# Recognition of viral ORF16 by a nanobody

A protein surface that mixes hydrocarbon with charge poses a chemical problem: a binder must cover the nonpolar parts without stranding polar groups away from water. ORF16, from Nitrosopumilaceae spindle-shaped virus, offered such a site, where helices and loops placed leucines and tyrosines among lysine, arginine and glutamate side chains.

The target sequence, possibly a single domain of the protein: MTYFETLLNEVSTGHFNANYKLIVICKLSSSPNFTETKENLAIELSQNNKDKPHPYFMTHNTVFDVLSKRLGLVEKIDNSYKLAGKLTPDQVKEIKKACKSKMETMA

The starting nanobody: EVQLVESGGGLVQTGDSLRLSCAASGSISSISTMAWFRQAPGKQRELVARVFFYGKTEYADFAKVRFTISRDTAKQTVYLQMSSLRPEDTAVYYCAVLDEYYDYWGQGTQVTVSS

Modelled complex:
């Protein structure tokens, strides 16, 4: 599977409730150079996660280590994270479309 | 349950090459990372290299030039090609699989580089 195919699958299928993956991938896909500070991602997570017990309920280090070191979906750059692979404009459009749909059903 | 089996370790001389292999039994997650770590006597375990599910690699600074990690997704197998080996590369080398929740570790294979 390519990086794009995996990103789209993680956003679209919503396996076990990948809320933190969905939120971070979707925020980065709309950010300049697909990059966002750790602090702004934490704000996005807190604003978009519902009030429920979730083993992935976010700390800055735990969620971001999973996404970067374990899964390779994002890359750490100083105090920021970016999408780890290259995406074409059409691929970005597909991810944004899937994000919009899934984020609306989360609300 | 996932079990990891390393092979390819041994005693070699400075300047030699060696290829480590590690195969996972049982199904690993499609978005998992396979990695090599090493631990020399009296030192902490350290990352050597990792390879993400889509093929991107990351290396420790000491490994960037002399070592190459690769994976065969169909065989659930990770390789470490080591070249220009030095005595300081002497360590137990551990295979690892990292998925969203779990770390899986092999038993380790000894690599000894004589001067």
């Amino acid at each position: 599977m390519t990086y794009f195919e995996t990103l789209l699958n993680e956003v679209s299928t919503g396996h076990f409730n990948a809320n933190y993956k969905l939120i971070v991938i979707c925020k980065l896909s709309s950010s300049p150079n697909f990059t966002e500070t750790k602090e702004n991602l934490a704000i996005e997570l807190s604003q978009n996660n519902k009030d429920k017990p979730h083993p992935y309920f976010m700390t800055h280090n735990t969620v971001f280590d999973v996404l970067s070191k374990r899964l390779g979906l994002v890359e750490k750059i100083d105090n920021s994270y970016k999408l780890a692979g290259k995406l074409t404009p059409d691929q970005v459009k597909e991810i944004k479309k899937a994000c919009k749909s899934k984020m609306e059903t989360m609300a | 349950e996932v079990q990891l089996v390393e092979s390819g370790g041994g005693l070699v001389q400075t300047g030699d090459s060696l290829r480590l292999s590690c195969a996972a039994s049982g199904s690993i997650s499609s978005i998992s990372t396979m990695a090599w770590f090493r631990q020399a006597p009296g030192k902490q375990r350290e990352l050597v290299a990792r390879v993400f599910f889509y093929g991107k690699t990351e290396y420790a600074d000491f490994a960037k030039v002399r070592f190459t990690i690769s994976r065969d997704t169909a065989k659930q197998t990770v390789y470490l090609q080591m070249s220009s080996l030095r005595p300081e590369d002497t360590a137990v080398y551990y295979c690892a699989v990292l998925d969203e929740y779990y770390d899986y570790w092999g038993q380790g294979t000894q690599v000894t580089v004589s001067s």

All structures and changes in binding described here were computed, not measured. Residues are numbered sequentially along each chain, without an antibody numbering scheme. Every mutation was in one of the binder's complementarity-determining loops (CDRs). Each variant was made from, and compared with, the best design so far.

## 1. p.Phe52Gln and p.Phe53Tyr

The p.Phe52Gln, p.Phe53Tyr variant was predicted to engage the target less strongly than the starting design did. In CDR2, Gln52 kept the packing against target Gly72 and added a hydrogen bond to its backbone. However, Phe53 had rested on target Thr6 and Leu73, whereas Tyr53 only grazed target Met1. Lost nonpolar contact may have outweighed the new bond. The starting design was retained.

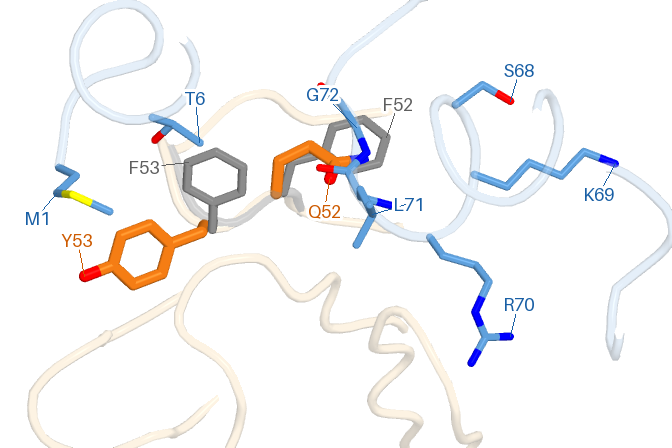
p.Phe52Gln and p.Phe53Tyr near target Met1, Thr6 and Gly72, with old side chains gray, new ones orange and target residues blue. Throughout, dashed lines are the polar contacts of just the one model drawn; only those that persist from model to model count as bonds in the text.

## 2. p.Tyr54Ile and p.Tyr102Phe

Together, p.Tyr54Ile and p.Tyr102Phe strongly disfavored predicted binding. Ile54 in CDR2 still touched target Tyr3 but lost the tyrosine's packing and hydrogen bond at target Gly72. Phe102 in CDR3 preserved a main-chain bond to target Arg70. Despite new packing elsewhere, against target Lys21 and Lys69, the pair was discarded, with position 54 the likelier cause.

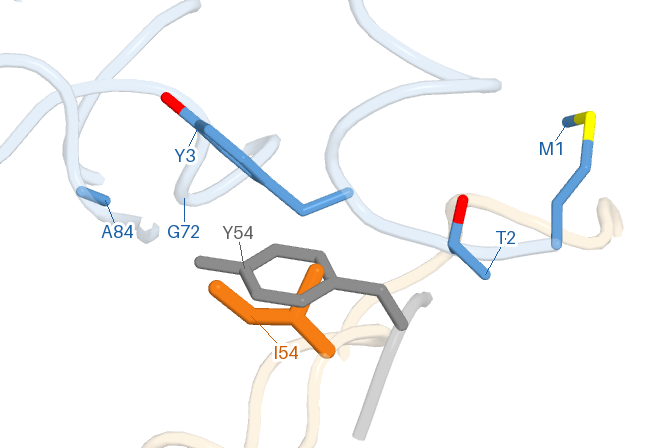
p.Tyr54Ile beside target Tyr3 and Gly72.

## 3. p.Asp103Trp

The binder with p.Asp103Trp was a far weaker predicted hit than the best design so far. Asp103 in CDR3 had formed a salt bridge with target Arg70, which a neutral indole cannot reproduce. The variant could not be placed reliably on the target, so the lost charge pairing remained an inferred explanation. Aspartate was kept.

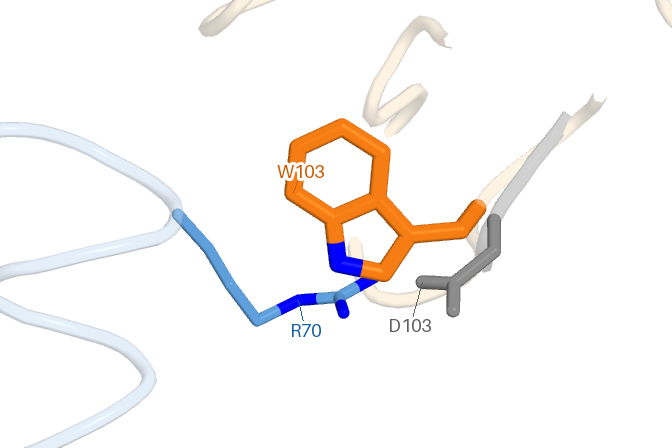
p.Asp103Trp near target Arg70, with the variant laid onto the earlier design's pose.

## 4. p.Glu100Phe

The computed consequence of p.Glu100Phe for complex formation was a gain. Glu100 in CDR3 had packed against and hydrogen-bonded to target Tyr20, and formed a salt bridge with target Lys21. Phe100 gave up the polar bonds but lay against both residues and reached target Met58, Val63, Val66, Leu67 and Leu71. Burying a ring in this largely nonpolar pocket probably repaid more than the carboxylate had. Binder Ser30 also gained a hydrogen bond to target Glu10. This variant became the best design so far.

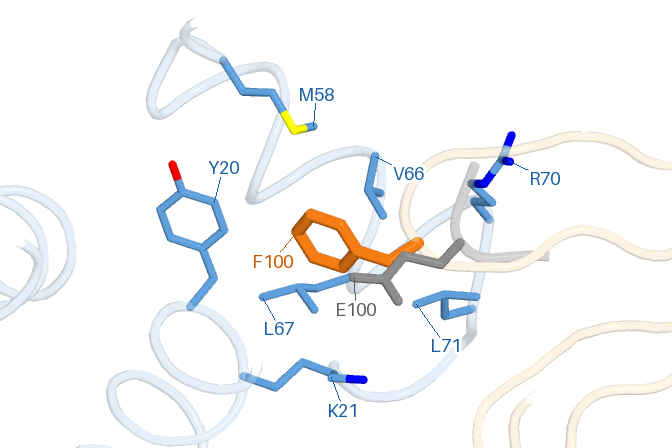
p.Glu100Phe among target Tyr20, Lys21, Met58, Val66, Leu67 and Leu71.

## 5. p.Ser29Asp and p.Phe53Leu

According to the model, p.Ser29Asp with p.Phe53Leu probably lowered affinity sharply. Ser29 in CDR1 had brushed target Glu10, which an aspartate might repel. Leucine might also cover target Tyr3, Thr6 and Leu73 less well than the ring of Phe53 had. No dependable complex emerged to separate these possibilities, and both mutations were dropped.

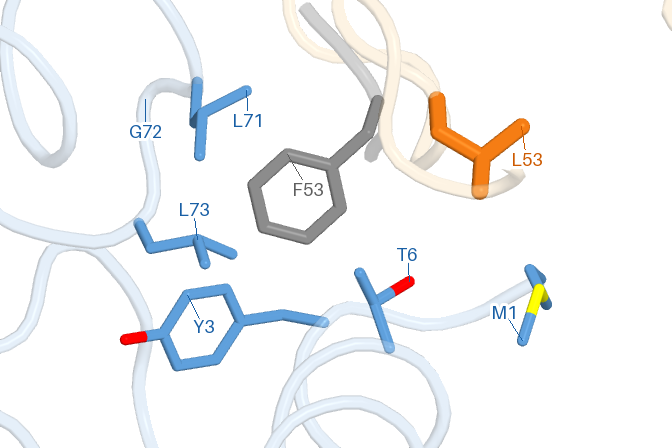
p.Phe53Leu near target Tyr3, Thr6 and Leu73.

## 6. p.Tyr102Arg

The p.Tyr102Arg variant was expected to engage the target about as strongly as the best design so far. Both residues bonded to target Arg70 through the binder's main chain, which plausibly explained why such different side chains were interchangeable. Tyrosine stayed in place.

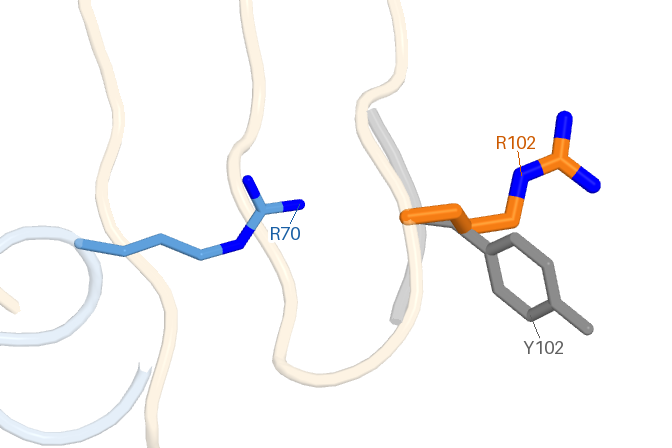
p.Tyr102Arg beside target Arg70.

## 7. p.Ser32Lys and p.Asp103Arg

Combining p.Ser32Lys with p.Asp103Arg heavily disfavored computed binding and left the docking uncertain. Ser32 in CDR1 had only skimmed target Leu71, and lysine brought bulk and charge to that nonpolar neighbor. Arg103 replaced the salt-bridge partner of target Arg70 with a like charge. Either could have done harm, and neither was kept.

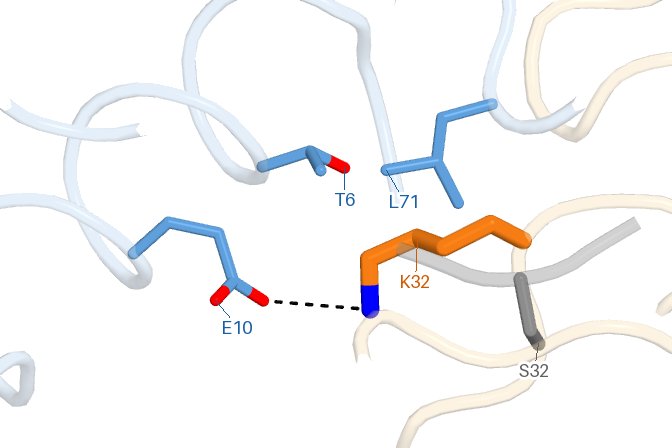
p.Ser32Lys near target Thr6, Glu10 and Leu71.

## 8. p.Phe100Trp

With p.Phe100Trp, the binder was a weaker predicted hit than the best design so far. The indole retained target Lys21, Leu67 and Leu71 and reached Leu73, but lost Tyr20, Met58, Val63 and Val66. The larger ring apparently could not settle into the same part of the pocket, and phenylalanine was retained.

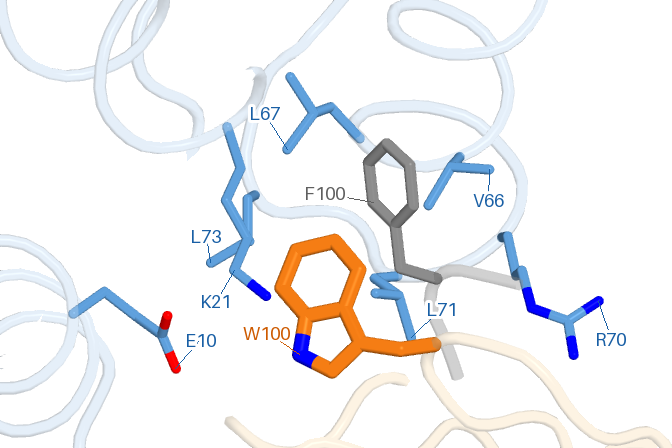
p.Phe100Trp among target Lys21, Val66, Leu67, Leu71 and Leu73.

## 9. p.Ser32Gly

For p.Ser32Gly, the modelled effect on complex formation was a large loss, with no trustworthy binding geometry. The faint contact between Ser32 and target Leu71 did not explain this. Glycine may have loosened CDR1, since a residue can support a loop's shape while contributing little surface. Serine was kept.

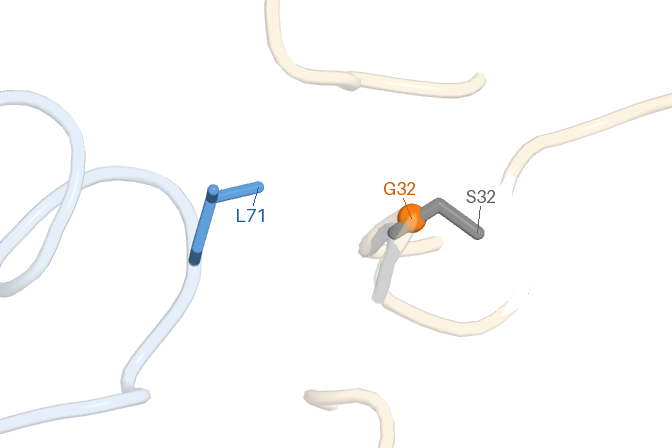
p.Ser32Gly near target Leu71, with the variant superimposed on the earlier design's pose.

## 10. p.Ser32Glu and p.Phe53Leu

The model indicated that p.Ser32Glu with p.Phe53Leu probably reduced affinity greatly. Glutamate introduced a charge near target Leu71, while leucine removed the ring that had covered target Tyr3, Thr6 and Leu73. The complex was too uncertain to apportion the loss, and the pair was set aside.

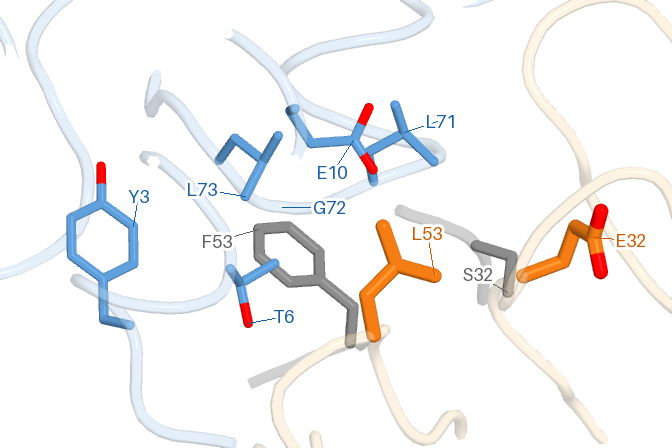
p.Ser32Glu and p.Phe53Leu near target Tyr3, Thr6, Glu10, Leu71 and Leu73.

## 11. p.Phe53Tyr and p.Leu98Met

The p.Phe53Tyr, p.Leu98Met variant was predicted to engage the target far less strongly than the best design so far. Tyrosine added a hydroxyl at the patch around target Leu73, and flexible methionine replaced a CDR3 leucine that had leaned on target Arg70. Without a credible pose, neither could be singled out. Neither was carried forward.

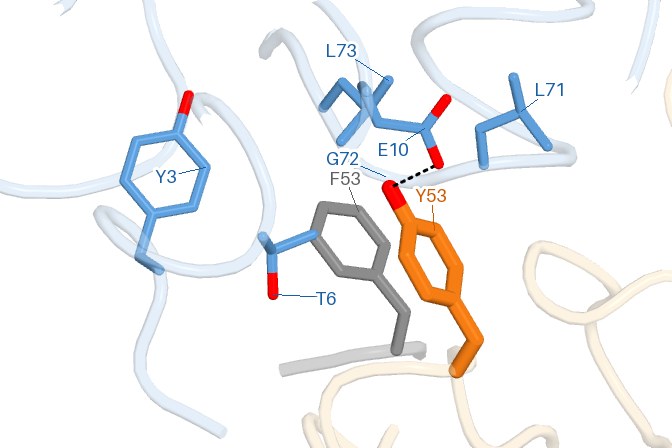
p.Phe53Tyr near target Tyr3, Thr6 and Leu73.

## 12. p.Ile31Leu

Within CDR1, p.Ile31Leu strongly disfavored predicted binding. Ile31 had packed against target Glu10, Lys21 and Leu71, whereas its isomer yielded no reliable complex. Because the two have similar size and hydrophobicity, branching at the beta carbon probably mattered, either for fit or for loop conformation. Isoleucine remained.

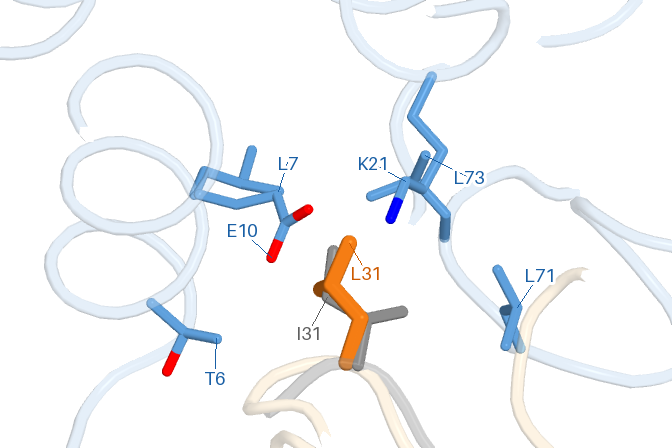
p.Ile31Leu among target Glu10, Lys21 and Leu71.

## 13. p.Ser29Gln and p.Tyr102Arg

The binder with p.Ser29Gln and p.Tyr102Arg was a stronger predicted hit than the best design so far. Position 29 exchanged a glancing contact with target Glu10 for one with target Lys21, Arg102 kept the main-chain bond to target Arg70, and binder Ser30 lost its bond to target Glu10. These contacts did not explain the gain. Since p.Tyr102Arg alone had been neutral, Gln29 or the combination was implicated. Both mutations were carried forward.

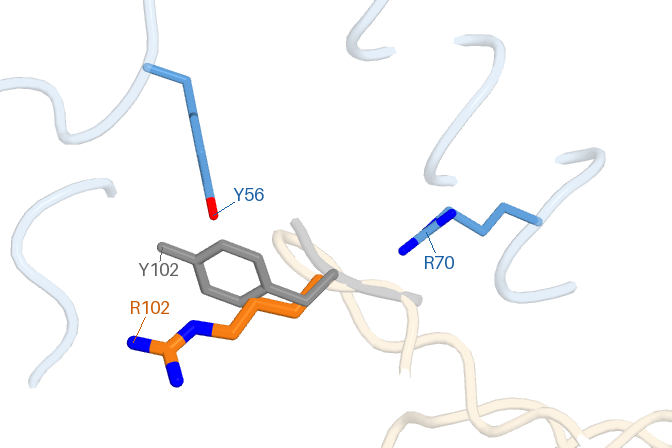
p.Tyr102Arg near target Tyr56 and Arg70.

## 14. p.Ser30Gln and p.Phe52Gln

The computed result of p.Ser30Gln with p.Phe52Gln was a large loss in complex formation. Gln30 in CDR1 turned a marginal contact into packing and a hydrogen bond with target Asn9, and Gln52 bonded to the backbone of target Gly72. However, position 52 lost target Leu71, and binder Tyr54 no longer packed on target Gly72. As in variant 1, new hydrogen bonds seemed poor compensation for aromatic packing. The pair was dropped.

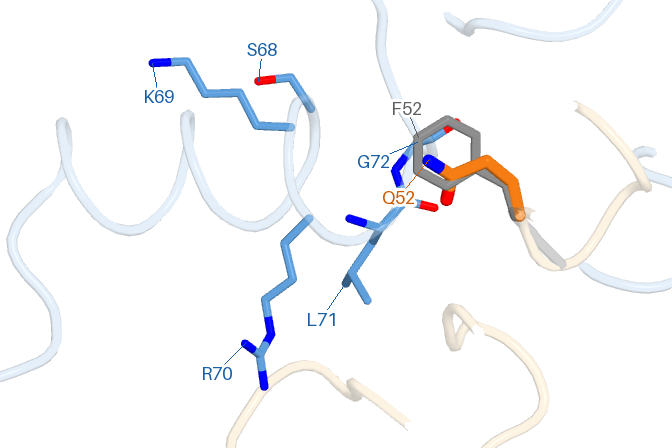
p.Phe52Gln beside target Leu71 and Gly72.

## 15. p.Phe100Val

By the model's estimate, p.Phe100Val probably lowered affinity steeply. Of the pocket that phenylalanine had filled, valine reached only target Leu71, and binder Ile31 also lost its packing. Gains in CDR2, between Arg50 and target Lys69 and between Lys56 and target Glu75, did not compensate. Valine appeared too short where tryptophan had appeared too large, and Phe100 stayed.

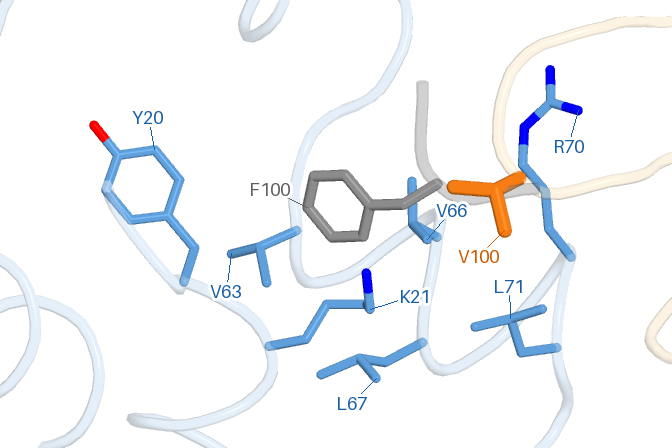
p.Phe100Val among target Tyr20, Lys21, Val66, Leu67 and Leu71.

## 16. p.Ile31Met and p.Ser32Asn

The p.Ile31Met, p.Ser32Asn variant was expected to engage the target much less strongly than the best design so far, and its placement was uncertain. Unbranched methionine replaced the isoleucine lying against target Thr6, Glu10, Lys21 and Leu71, while asparagine enlarged its neighbor. Both positions had already proved sensitive individually, so either could have been responsible. Neither mutation was kept.

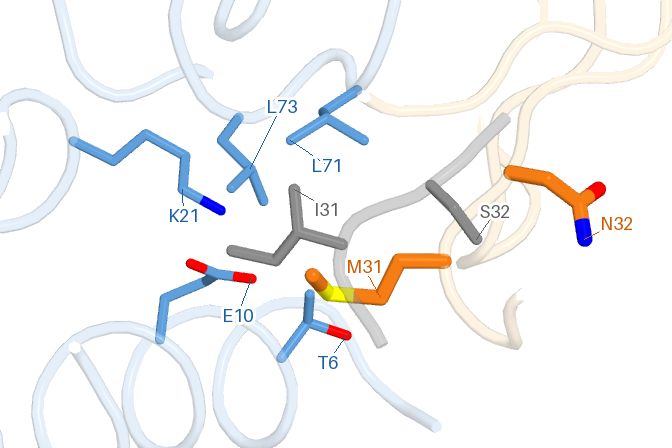
p.Ile31Met and p.Ser32Asn near target Thr6, Glu10, Lys21 and Leu71.

## 17. p.Tyr54Ser and p.Tyr101Gly

Introduced together, p.Tyr54Ser and p.Tyr101Gly greatly disfavored modelled binding and gave no convincing complex. Tyr54 had contacted target Tyr3 and Gly72, and Tyr101 in CDR3 had rested on target Tyr56. Removing both rings presumably stripped packing from separate parts of the interface, and the tyrosines were retained.

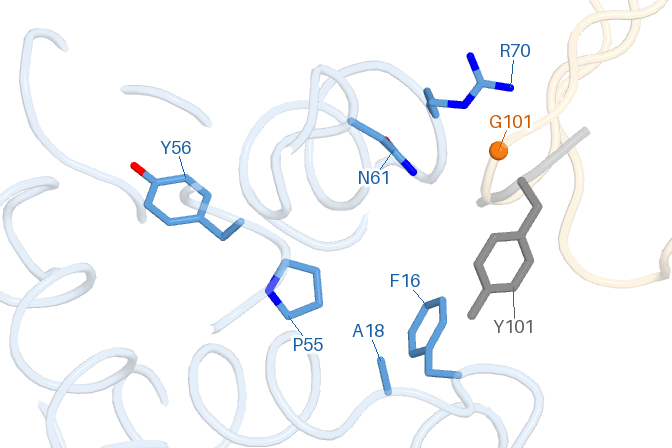
p.Tyr101Gly near target Pro55, Tyr56 and Arg70.

## 18. p.Tyr54Leu

The binder with p.Tyr54Leu was a far weaker predicted hit than the best design so far, with no well-defined pose. Leucine offered neither a flat ring for target Tyr3 nor a hydroxyl for the backbone of target Gly72. This single mutation supported the suspicion about position 54 in variants 2 and 17. Tyrosine was kept.

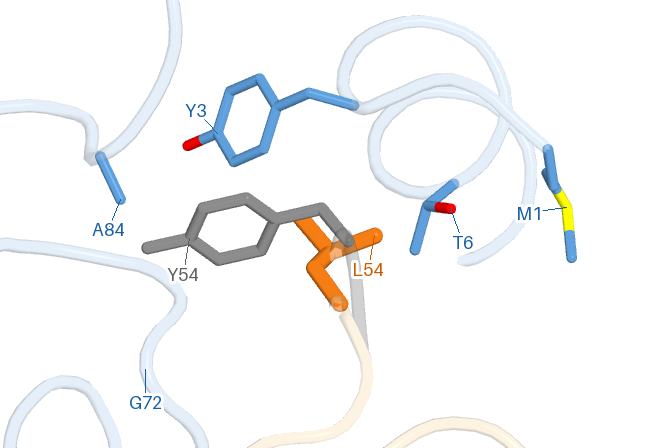
p.Tyr54Leu near target Tyr3 and Gly72.

## 19. p.Leu98Ile

For complex formation, p.Leu98Ile made essentially no predicted difference. Isoleucine packed against target Arg70 as leucine had, although the main-chain bonds from binder Asp99 and Arg102 to that residue disappeared. The contacts did not show why this cost so little. Leucine was retained.

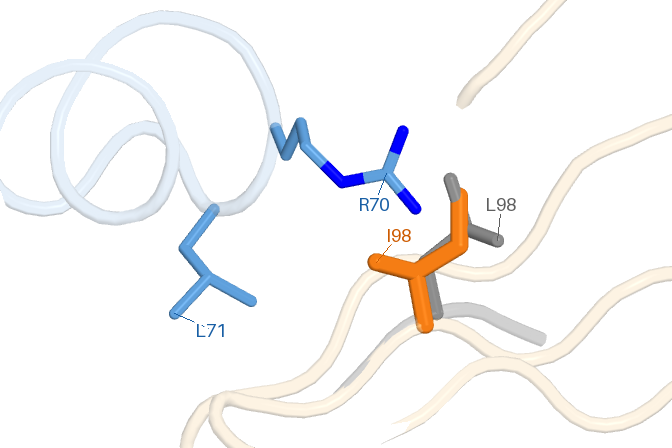
p.Leu98Ile beside target Arg70 and Leu71.

## What the predictions favored

The best design overall was variant 13, carrying p.Ser29Gln, p.Glu100Phe and p.Tyr102Arg. Its predicted binding was far better than that of the starting design, and its interface was modelled with confidence.

The final sequence: EVQLVESGGGLVQTGDSLRLSCAASGSIQSISTMAWFRQAPGKQRELVARVFFYGKTEYADFAKVRFTISRDTAKQTVYLQMSSLRPEDTAVYYCAVLDFYRDYWGQGTQVTVSS

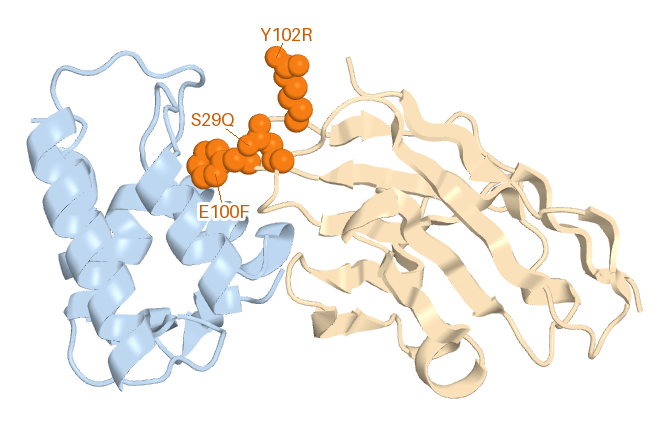
The whole final complex, with the target pale blue, the binder pale orange and side chains that differ from the start as orange spheres.

The predictions favored nonpolar side chains of closely matched shape. Binder position 100 did best with phenylalanine in the pocket formed by target Tyr20, Lys21, Met58, Val66, Leu67 and Leu71. In CDR1, the preference was for beta-branched Ile31 beside small Ser32. In CDR2, Tyr54 supplied both packing and a hydrogen bond at target Gly72. Binder Phe52 and Phe53 covered target Leu71 and Leu73, respectively, and also appeared worth keeping, although neither was mutated alone.

Polar recognition centered on target Arg70, which paired with binder Asp103 and hydrogen-bonded to binder Thr33 and the CDR3 main chain. Binder position 102 accepted tyrosine or arginine, and position 98 leucine or isoleucine. Gln29 was favored alongside Arg102, for reasons that remained unclear.

The predictions argued against changing the ring size at position 100, replacing Ile31, Ser32 or Tyr54, removing the negative charge at position 103, or trading aromatic packing for additional hydrogen bonds.